# Editing a nanobody against a Furfurilactobacillus cyclophilin-like protein

The target is a cyclophilin-like domain-containing protein from Furfurilactobacillus.

Target sequence: MIGNVSLQTCKQGYEFELIENNLSESFYHLLPVFIDLYVGQDTRYWGYLPRKLNIENLPKIVMPPRRGLYYVPSLQTVTIYYRDAISEPANDLYLLGRPKKNLETLAQQANDIVIRAEFKF

Starting nanobody, numbered sequentially along the chain: QVQLVETGGGLVQAGGSLRLSCAASGNTSRIIATGWYRQAPGKQRELVAAIYKRGMTSYADSVQGRFTISRDNAKNAVYLQMNSLTPEDTAVYFCNAGVPDRDSPDGPIMYWGQGTQVTVSS

The two are predicted to dock like this:
């Protein structure tokens, strides 16, 4: 029974439906948490987490990442792809969840932001 | 563009303590994260502790409660207090700094020190 997570900016929330597994469960235990997000090229935001998440027995993403919320264990970061990667291979990515709505306004911000990650009932 | 110099490593008996220091120089105003990684022979480099621009800290499970990261922004320095050391803490310890870059697709640009050896004897 895994709920949604909302990443709240000062303007709106971006909801992701989490995949039911030990990774999402460990992310869940951080909530609520503030994350400083930094822009990565024209496709994503990334930000540090305060603790390592549990990736035991989970597969890495090996195809170019699609829009979604991901965990990067080597950096201990989350990454939000707001655009599908076309030709870029995945590097140390584990899928946390998929967006419930489009991420257009995230793509339009083009600046580093602070979000509050929280449960969405 | 960022240089990092570690000091404070050495040989210490199990149960003892060491304090590592890292001085940053160069273009330090854009650093968003500083921390310590370690690498034992035959093992991957692992995060030990980090401190972020708004003061959030992160620790590896294996050092939680024994190690403390702190920072002096006026000196551009970061410190790792290591208490209750065990032989499993033996490694080369690297200071690290992260700087965000819009053209870096995998996260921050990472700058590394040369490393300092910590050896904990039984």
């Amino acid at each position: 029974m895994i709920g949604n997570v909302s990443l709240q900016t000062c303007k709106q929330g971006y909801e992701f439906e989490l995949i039911e597994n030990n990774l999402s469960e460990s992310f869940y235990h951080l909530l609520p948490v503030f994350i400083d997000l930094y822009v990565g090229q024209d496709t994503r935001y990334w930000g540090y987490l305060p603790r390592k998440l549990n990736i035991e027995n989970l597969p890495k993403i090996v195809m170019p990442p699609r829009r979604g919320l991901y965990y990067v264990p080597s950096l201990q970061t989350v990454t939000i792809y707001y655009r599908d990667a076309i030709s870029e291979p995945a590097n140390d990515l584990y899928l946390l969840g998929r967006p419930k709505k489009n991420l257009e306004t995230l793509a339009q911000q083009a600046n580093d932001i602070v979000i509050r990650a929280e449960f969405k009932f | 563009q960022v240089q990092l110099v570690e000091t404070g490593g050495g040989l210490v008996q199990a149960g003892g303590s060491l304090r590592l220091s890292c001085a940053a120089s160069g273009n330090t105003s854009r650093i968003i994260a500083t921390g310590w990684y370690r690498q034992a022979p035959g093992k991957q480099r692992e995060l030990v502790a980090a401190i972020y621009k708004r003061g959030m800290t992160s620790y590896a499970d294996s050092v939680q409660g024994r190690f403390t990261i702190s920072r002096d922004n006026a000196k551009n320095a970061v410190y790792l207090q290591m208490n209750s050391l065990t032989p499993e803490d033996t490694a080369v310890y690297f200071c690290n700094a992260g700087v965000p870059d819009r053209d870096s697709p995998d996260g921050p640009i990472m700058y590394w020190g040369q490393g300092t050896q910590v050896t904990v004897s039984s």

All structures and binding outcomes here are computed predictions, not measurements.

## Trial 1: M to Q at position 56

With M to Q at position 56, predicted binding looks neither better nor worse than that of the starting design, our template. In CDR2, M56 lies against the target's Y48, L49 and P50, whereas glutamine keeps only P50. The extra packing seems to count for little, and the template keeps methionine.

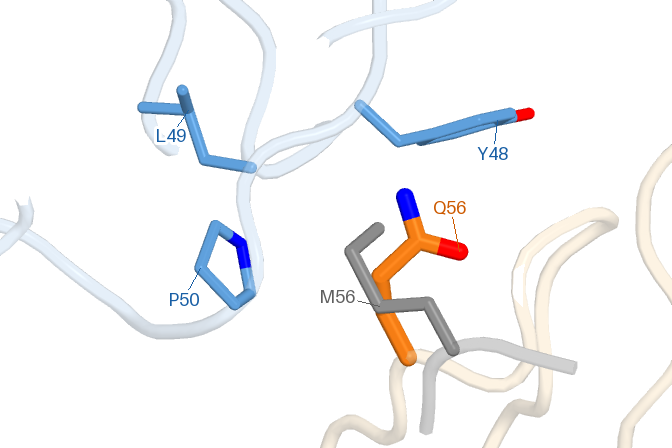
M to Q at position 56, with the old side chain gray, the new one orange, and target residues Y48, L49 and P50 blue. These views use one predicted model apiece and draw its polar contacts as dashes; only those that persist from model to model count as bonds in the text.

## Trial 2: A to F at position 33, P to L at position 108

It would seem that A to F at position 33 with P to L at position 108 lowers predicted affinity. In CDR1, phenylalanine meets the target's Y48 as alanine does. In CDR3, proline rests on the target's W46 and Y48, but leucine only on W46. The binder's P105 also leaves target Q41, and its D106 loses a salt bridge to target R44. Removing proline may loosen the loop, but either edit could be responsible, and both are dropped.

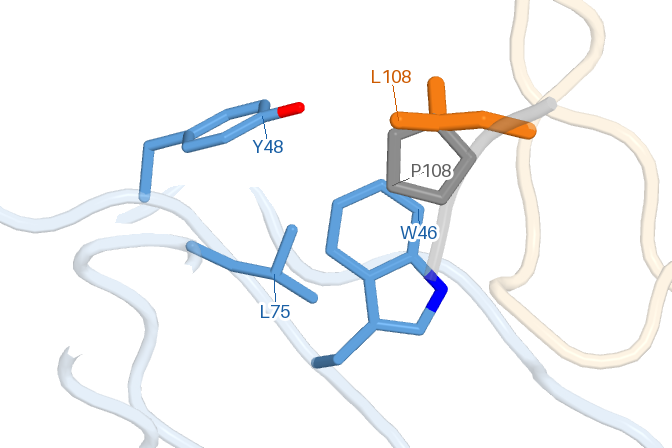
P to L at position 108, with target residues W46, Y48 and L75.

## Trial 3: I to V at position 32

The variant with I to V at position 32 shows better predicted binding and becomes the template. Isoleucine in CDR1 touches the target's Y38 and W46; valine, a carbon smaller, touches only Y38. The binder also gives up P105's contact with target Q41 and D106's salt bridge to target R44. These losses do not explain the gain, though a smaller side chain may sit more easily against the rings.

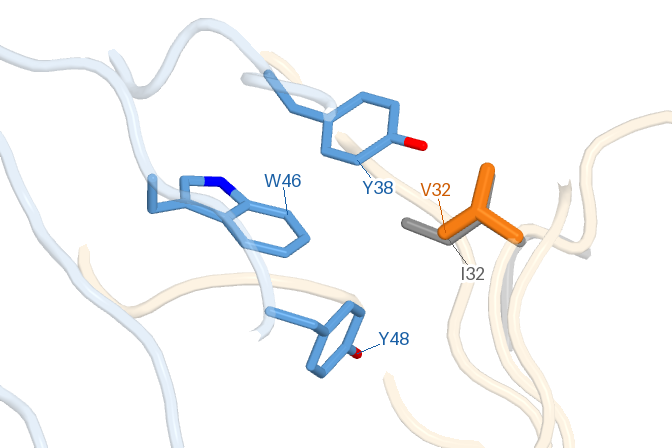
I to V at position 32, with target residues Y38, W46 and Y48.

## Trial 4: T to I at position 57

With T to I at position 57, the modelled binder looks no stronger or weaker than the template. Either side chain at this CDR2 position only grazes the target's P50, so added hydrophobicity presumably has little to work with. Threonine stays.

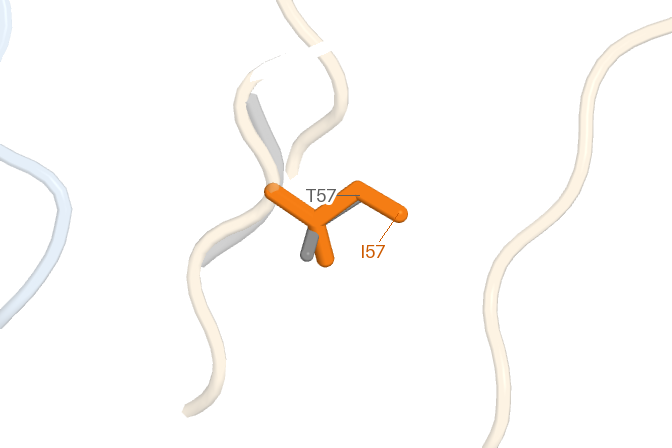
T to I at position 57, with no target residue near enough to draw.

## Trial 5: D to F at position 101

Changing D to F at position 101 seems to leave predicted affinity where it was. Aspartate and phenylalanine alike just brush the target's V39, suggesting that this CDR3 side chain lies outside the working interface. The edit is not kept.

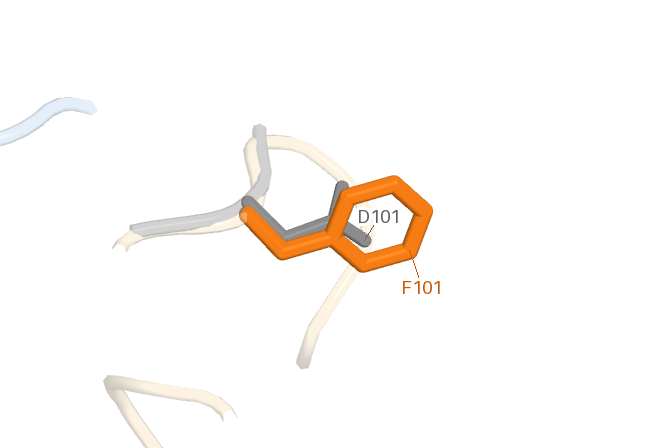
D to F at position 101, with no target residue within drawing distance.

## Trial 6: D to Y at position 106

The variant with D to Y at position 106 shows stronger computed binding and becomes the template. Aspartate hydrogen-bonds to the target's N91 but sits near the negative charge of its E88. Tyrosine lies on target A90 and bonds to N91 through its own backbone. Nearby, the binder's P105 and P108 settle onto target A90 and L75, respectively. Both charge relief and closer packing plausibly help.

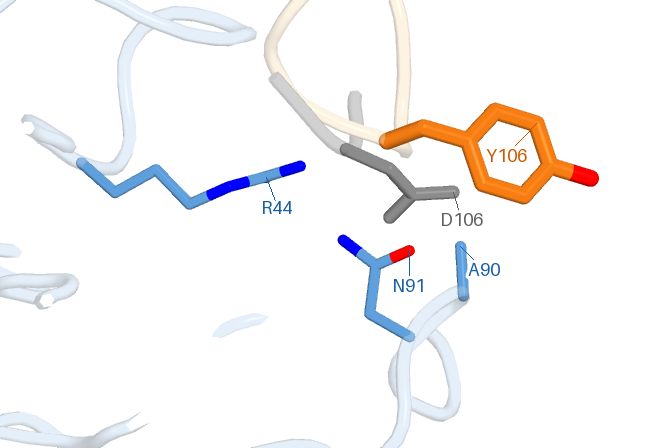
D to Y at position 106, with target residues R44, A90 and N91.

## Trial 7: R to Y at position 102

With R to Y at position 102, predicted binding looks level with the template's. Arginine contacts the target's V39 and shares a main-chain hydrogen bond with its Q41. Tyrosine keeps both, spreads over target G40, Q41 and D42, and bonds to the D42 backbone, while the binder's S104 backbone bonds to target R44. The added contacts bring no evident benefit, so arginine stays.

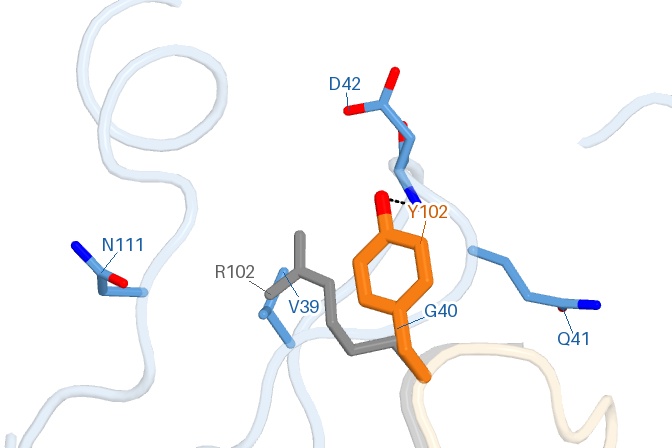
R to Y at position 102, with target residues V39, G40, Q41, D42 and N111.

## Trial 8: D to H at position 103

It would seem that D to H at position 103 leaves expected affinity unchanged. The D103 backbone hydrogen-bonds to the target's Q41, which histidine scarcely reaches. That bond appears dispensable, but the template keeps aspartate.

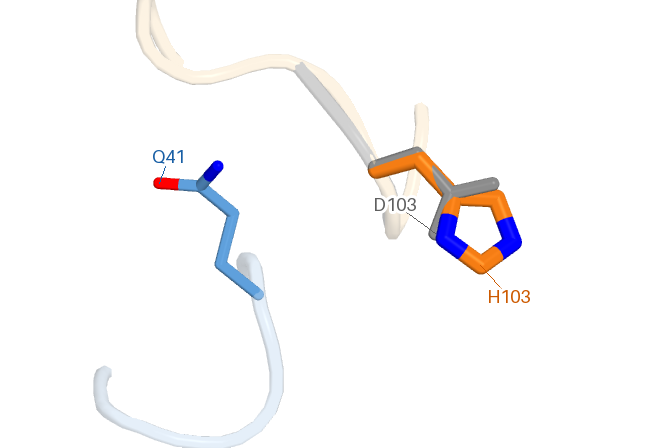
D to H at position 103, with target residue Q41.

## Trial 9: V to T at position 32, R to Y at position 102

Combining V to T at position 32 with R to Y at position 102 gives poorer predicted binding, and neither is kept. Threonine retains target Y38 and adds packing and a hydrogen bond to Y48. The binder's Y102 holds target Q41 but loses arginine's contact with V39. Further along CDR3, P105 leaves target A90, Y106 trades its bond to target N91 for packing, and P108 shifts from target L75 to Y48.

Since Y102 alone is neutral on this template, threonine is implicated, by itself or in combination. It matches valine in shape, so its hydroxyl may be what unsettles the fit.

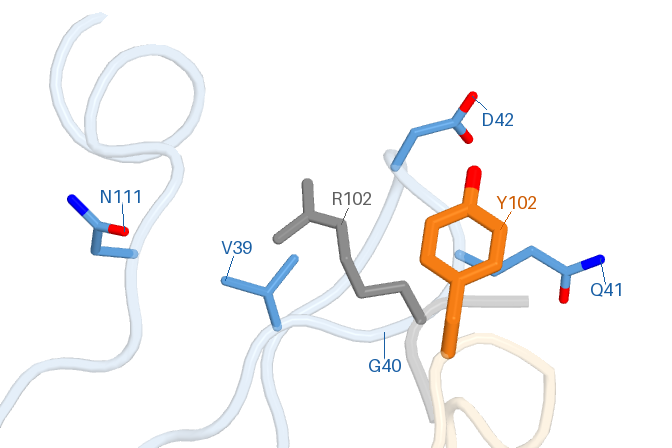
R to Y at position 102 in the double variant, with target residues V39, G40, Q41, D42 and N111.

## Trial 10: V to L at position 32, P to L at position 108

With V to L at position 32 and P to L at position 108, predicted binding looks far worse. In the template, V32 rests on target Y38, and P108 on target W46 and L75. The variant cannot be placed reliably, so its contacts are unknown. Crowding at 32 or a looser CDR3 could each contribute, and both edits are discarded.

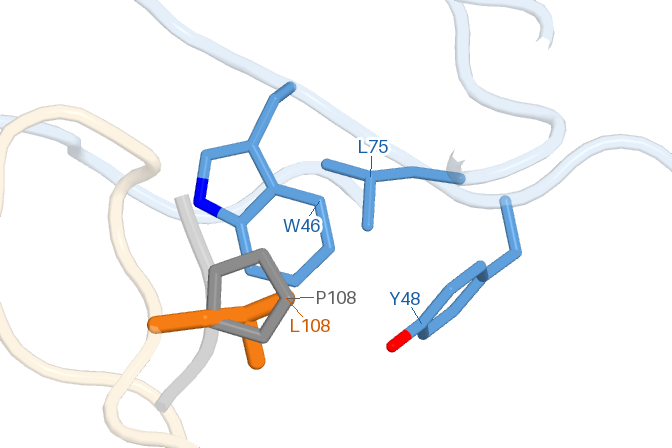
P to L at position 108, shown with the target's W46, Y48 and L75.

## Trial 11: R to K at position 54

Changing R to K at position 54 appears to leave computed affinity where it was. Both CDR2 side chains lie against the target's D36 and form a salt bridge with it, so either positive group seems to serve. Arginine stays.

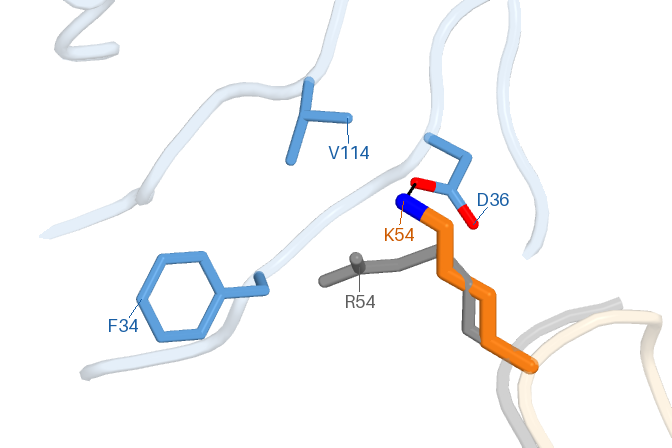
R to K at position 54, with target residues F34, D36 and V114.

## Trial 12: A to K at position 33

The variant with A to K at position 33 shows unchanged predicted binding. Like alanine, lysine leans on the target's Y48, perhaps through its aliphatic stem, while the binder's P105 slips off target A90. There seems to be room for a flexible side chain but no reward, and alanine remains.

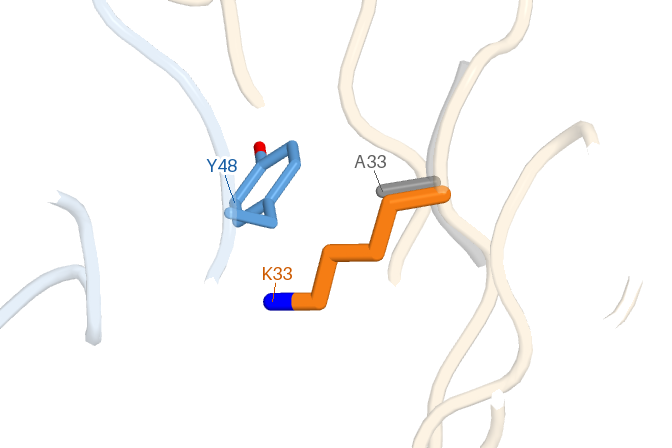
A to K at position 33, with target residue Y48.

## Trial 13: Y to F at position 106

With Y to F at position 106, the modelled binder looks about as good as the template. Phenylalanine preserves the packing on target A90 and the backbone bond to target N91, suggesting that the hydroxyl adds little. Tyrosine is retained.

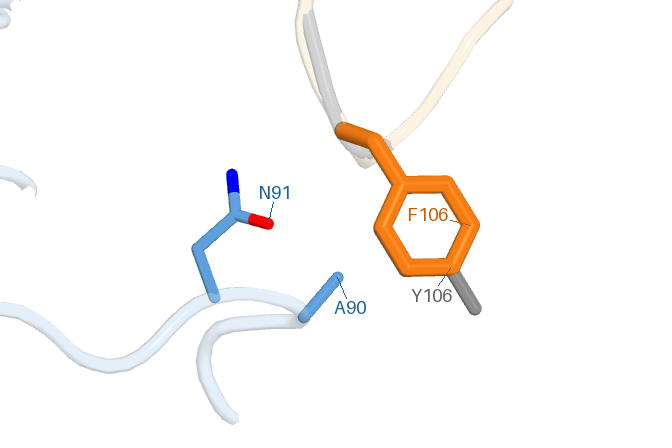
Y to F at position 106, with target residues A90 and N91.

## Trial 14: G to D at positions 98 and 107

It would seem that G to D at position 98 with G to D at position 107 raises predicted affinity, and both enter the template. The glycines hardly reach the target's Y48 and W46, respectively. Now D98 packs against Y48 and hydrogen-bonds to it, while D107 lies on W46 and forms a salt bridge with target R44.

The binder's V32 also gains Y48, although its M56, D103 and P105 lose contacts with target L49, Q41 and A90, respectively. The carboxylates probably fill gaps where polar partners are available, but their contributions cannot be separated.

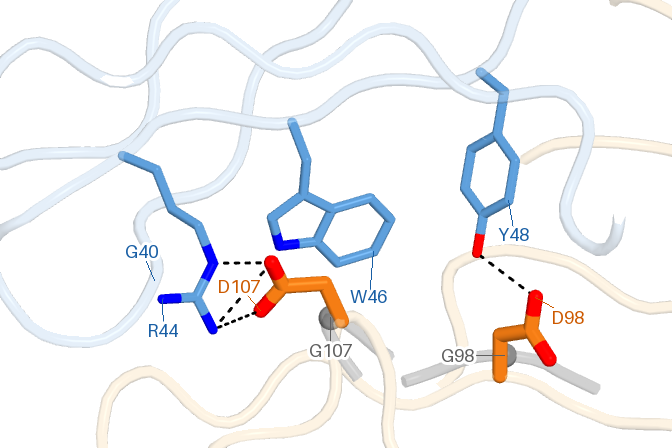
G to D at positions 98 and 107, with target residues G40, R44, W46 and Y48.

## Trial 15: V to F at position 32, S to L at position 104

The variant with V to F at position 32 and S to L at position 104 shows far poorer predicted binding and is dropped. In the template, V32 nestles against target Y38 and Y48, while S104 only skims target Q41 and R44. No trustworthy complex emerges for the variant. A ring at 32 may be too bulky, though leucine could share the blame.

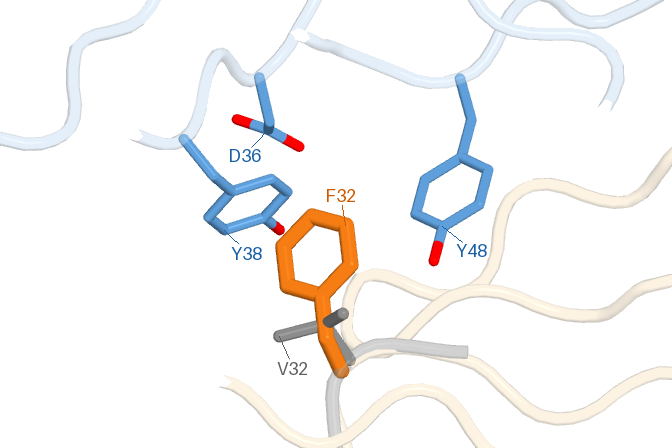
V to F at position 32, with the variant laid onto the template's pose beside target residues D36, Y38 and Y48.

## The final design and what the target wants

The best design comes from trial 14 and is predicted to bind far better than the start. It carries I to V at position 32, D to Y at position 106, and G to D at positions 98 and 107.

Final sequence: QVQLVETGGGLVQAGGSLRLSCAASGNTSRIVATGWYRQAPGKQRELVAAIYKRGMTSYADSVQGRFTISRDNAKNAVYLQMNSLTPEDTAVYFCNADVPDRDSPYDPIMYWGQGTQVTVSS

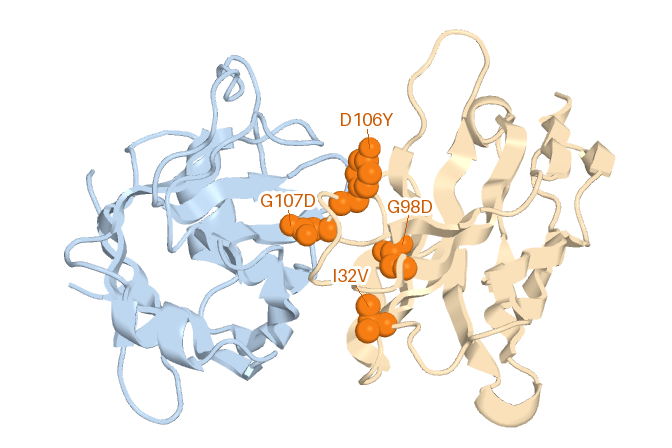
The final complex, with the target pale blue, the binder pale orange, and side chains that differ from the start as orange spheres.

The predictions favor a close fit over the target's aromatic Y38, W46 and Y48, supplied by the binder's V32, A33, Y52, M56, P100 and P108. They also favor aspartates at 98 and 107, tested only together, facing target Y48 and R44, and an uncharged ring, Y or F, at 106 against target A90.

Around this core, R or K at 54 pairs with target D36, S58 bonds to target P50 and Q76, and the backbone at 102 bonds to target Q41. The edits tried at peripheral positions 57, 101 and 103 offer no predicted gain.

The predictions argue against a negative charge at 106, near target E88. They favor valine over isoleucine at 32 and, less certainly because the edits come in pairs, discourage polarity or further bulk there and the replacement of P108 with leucine.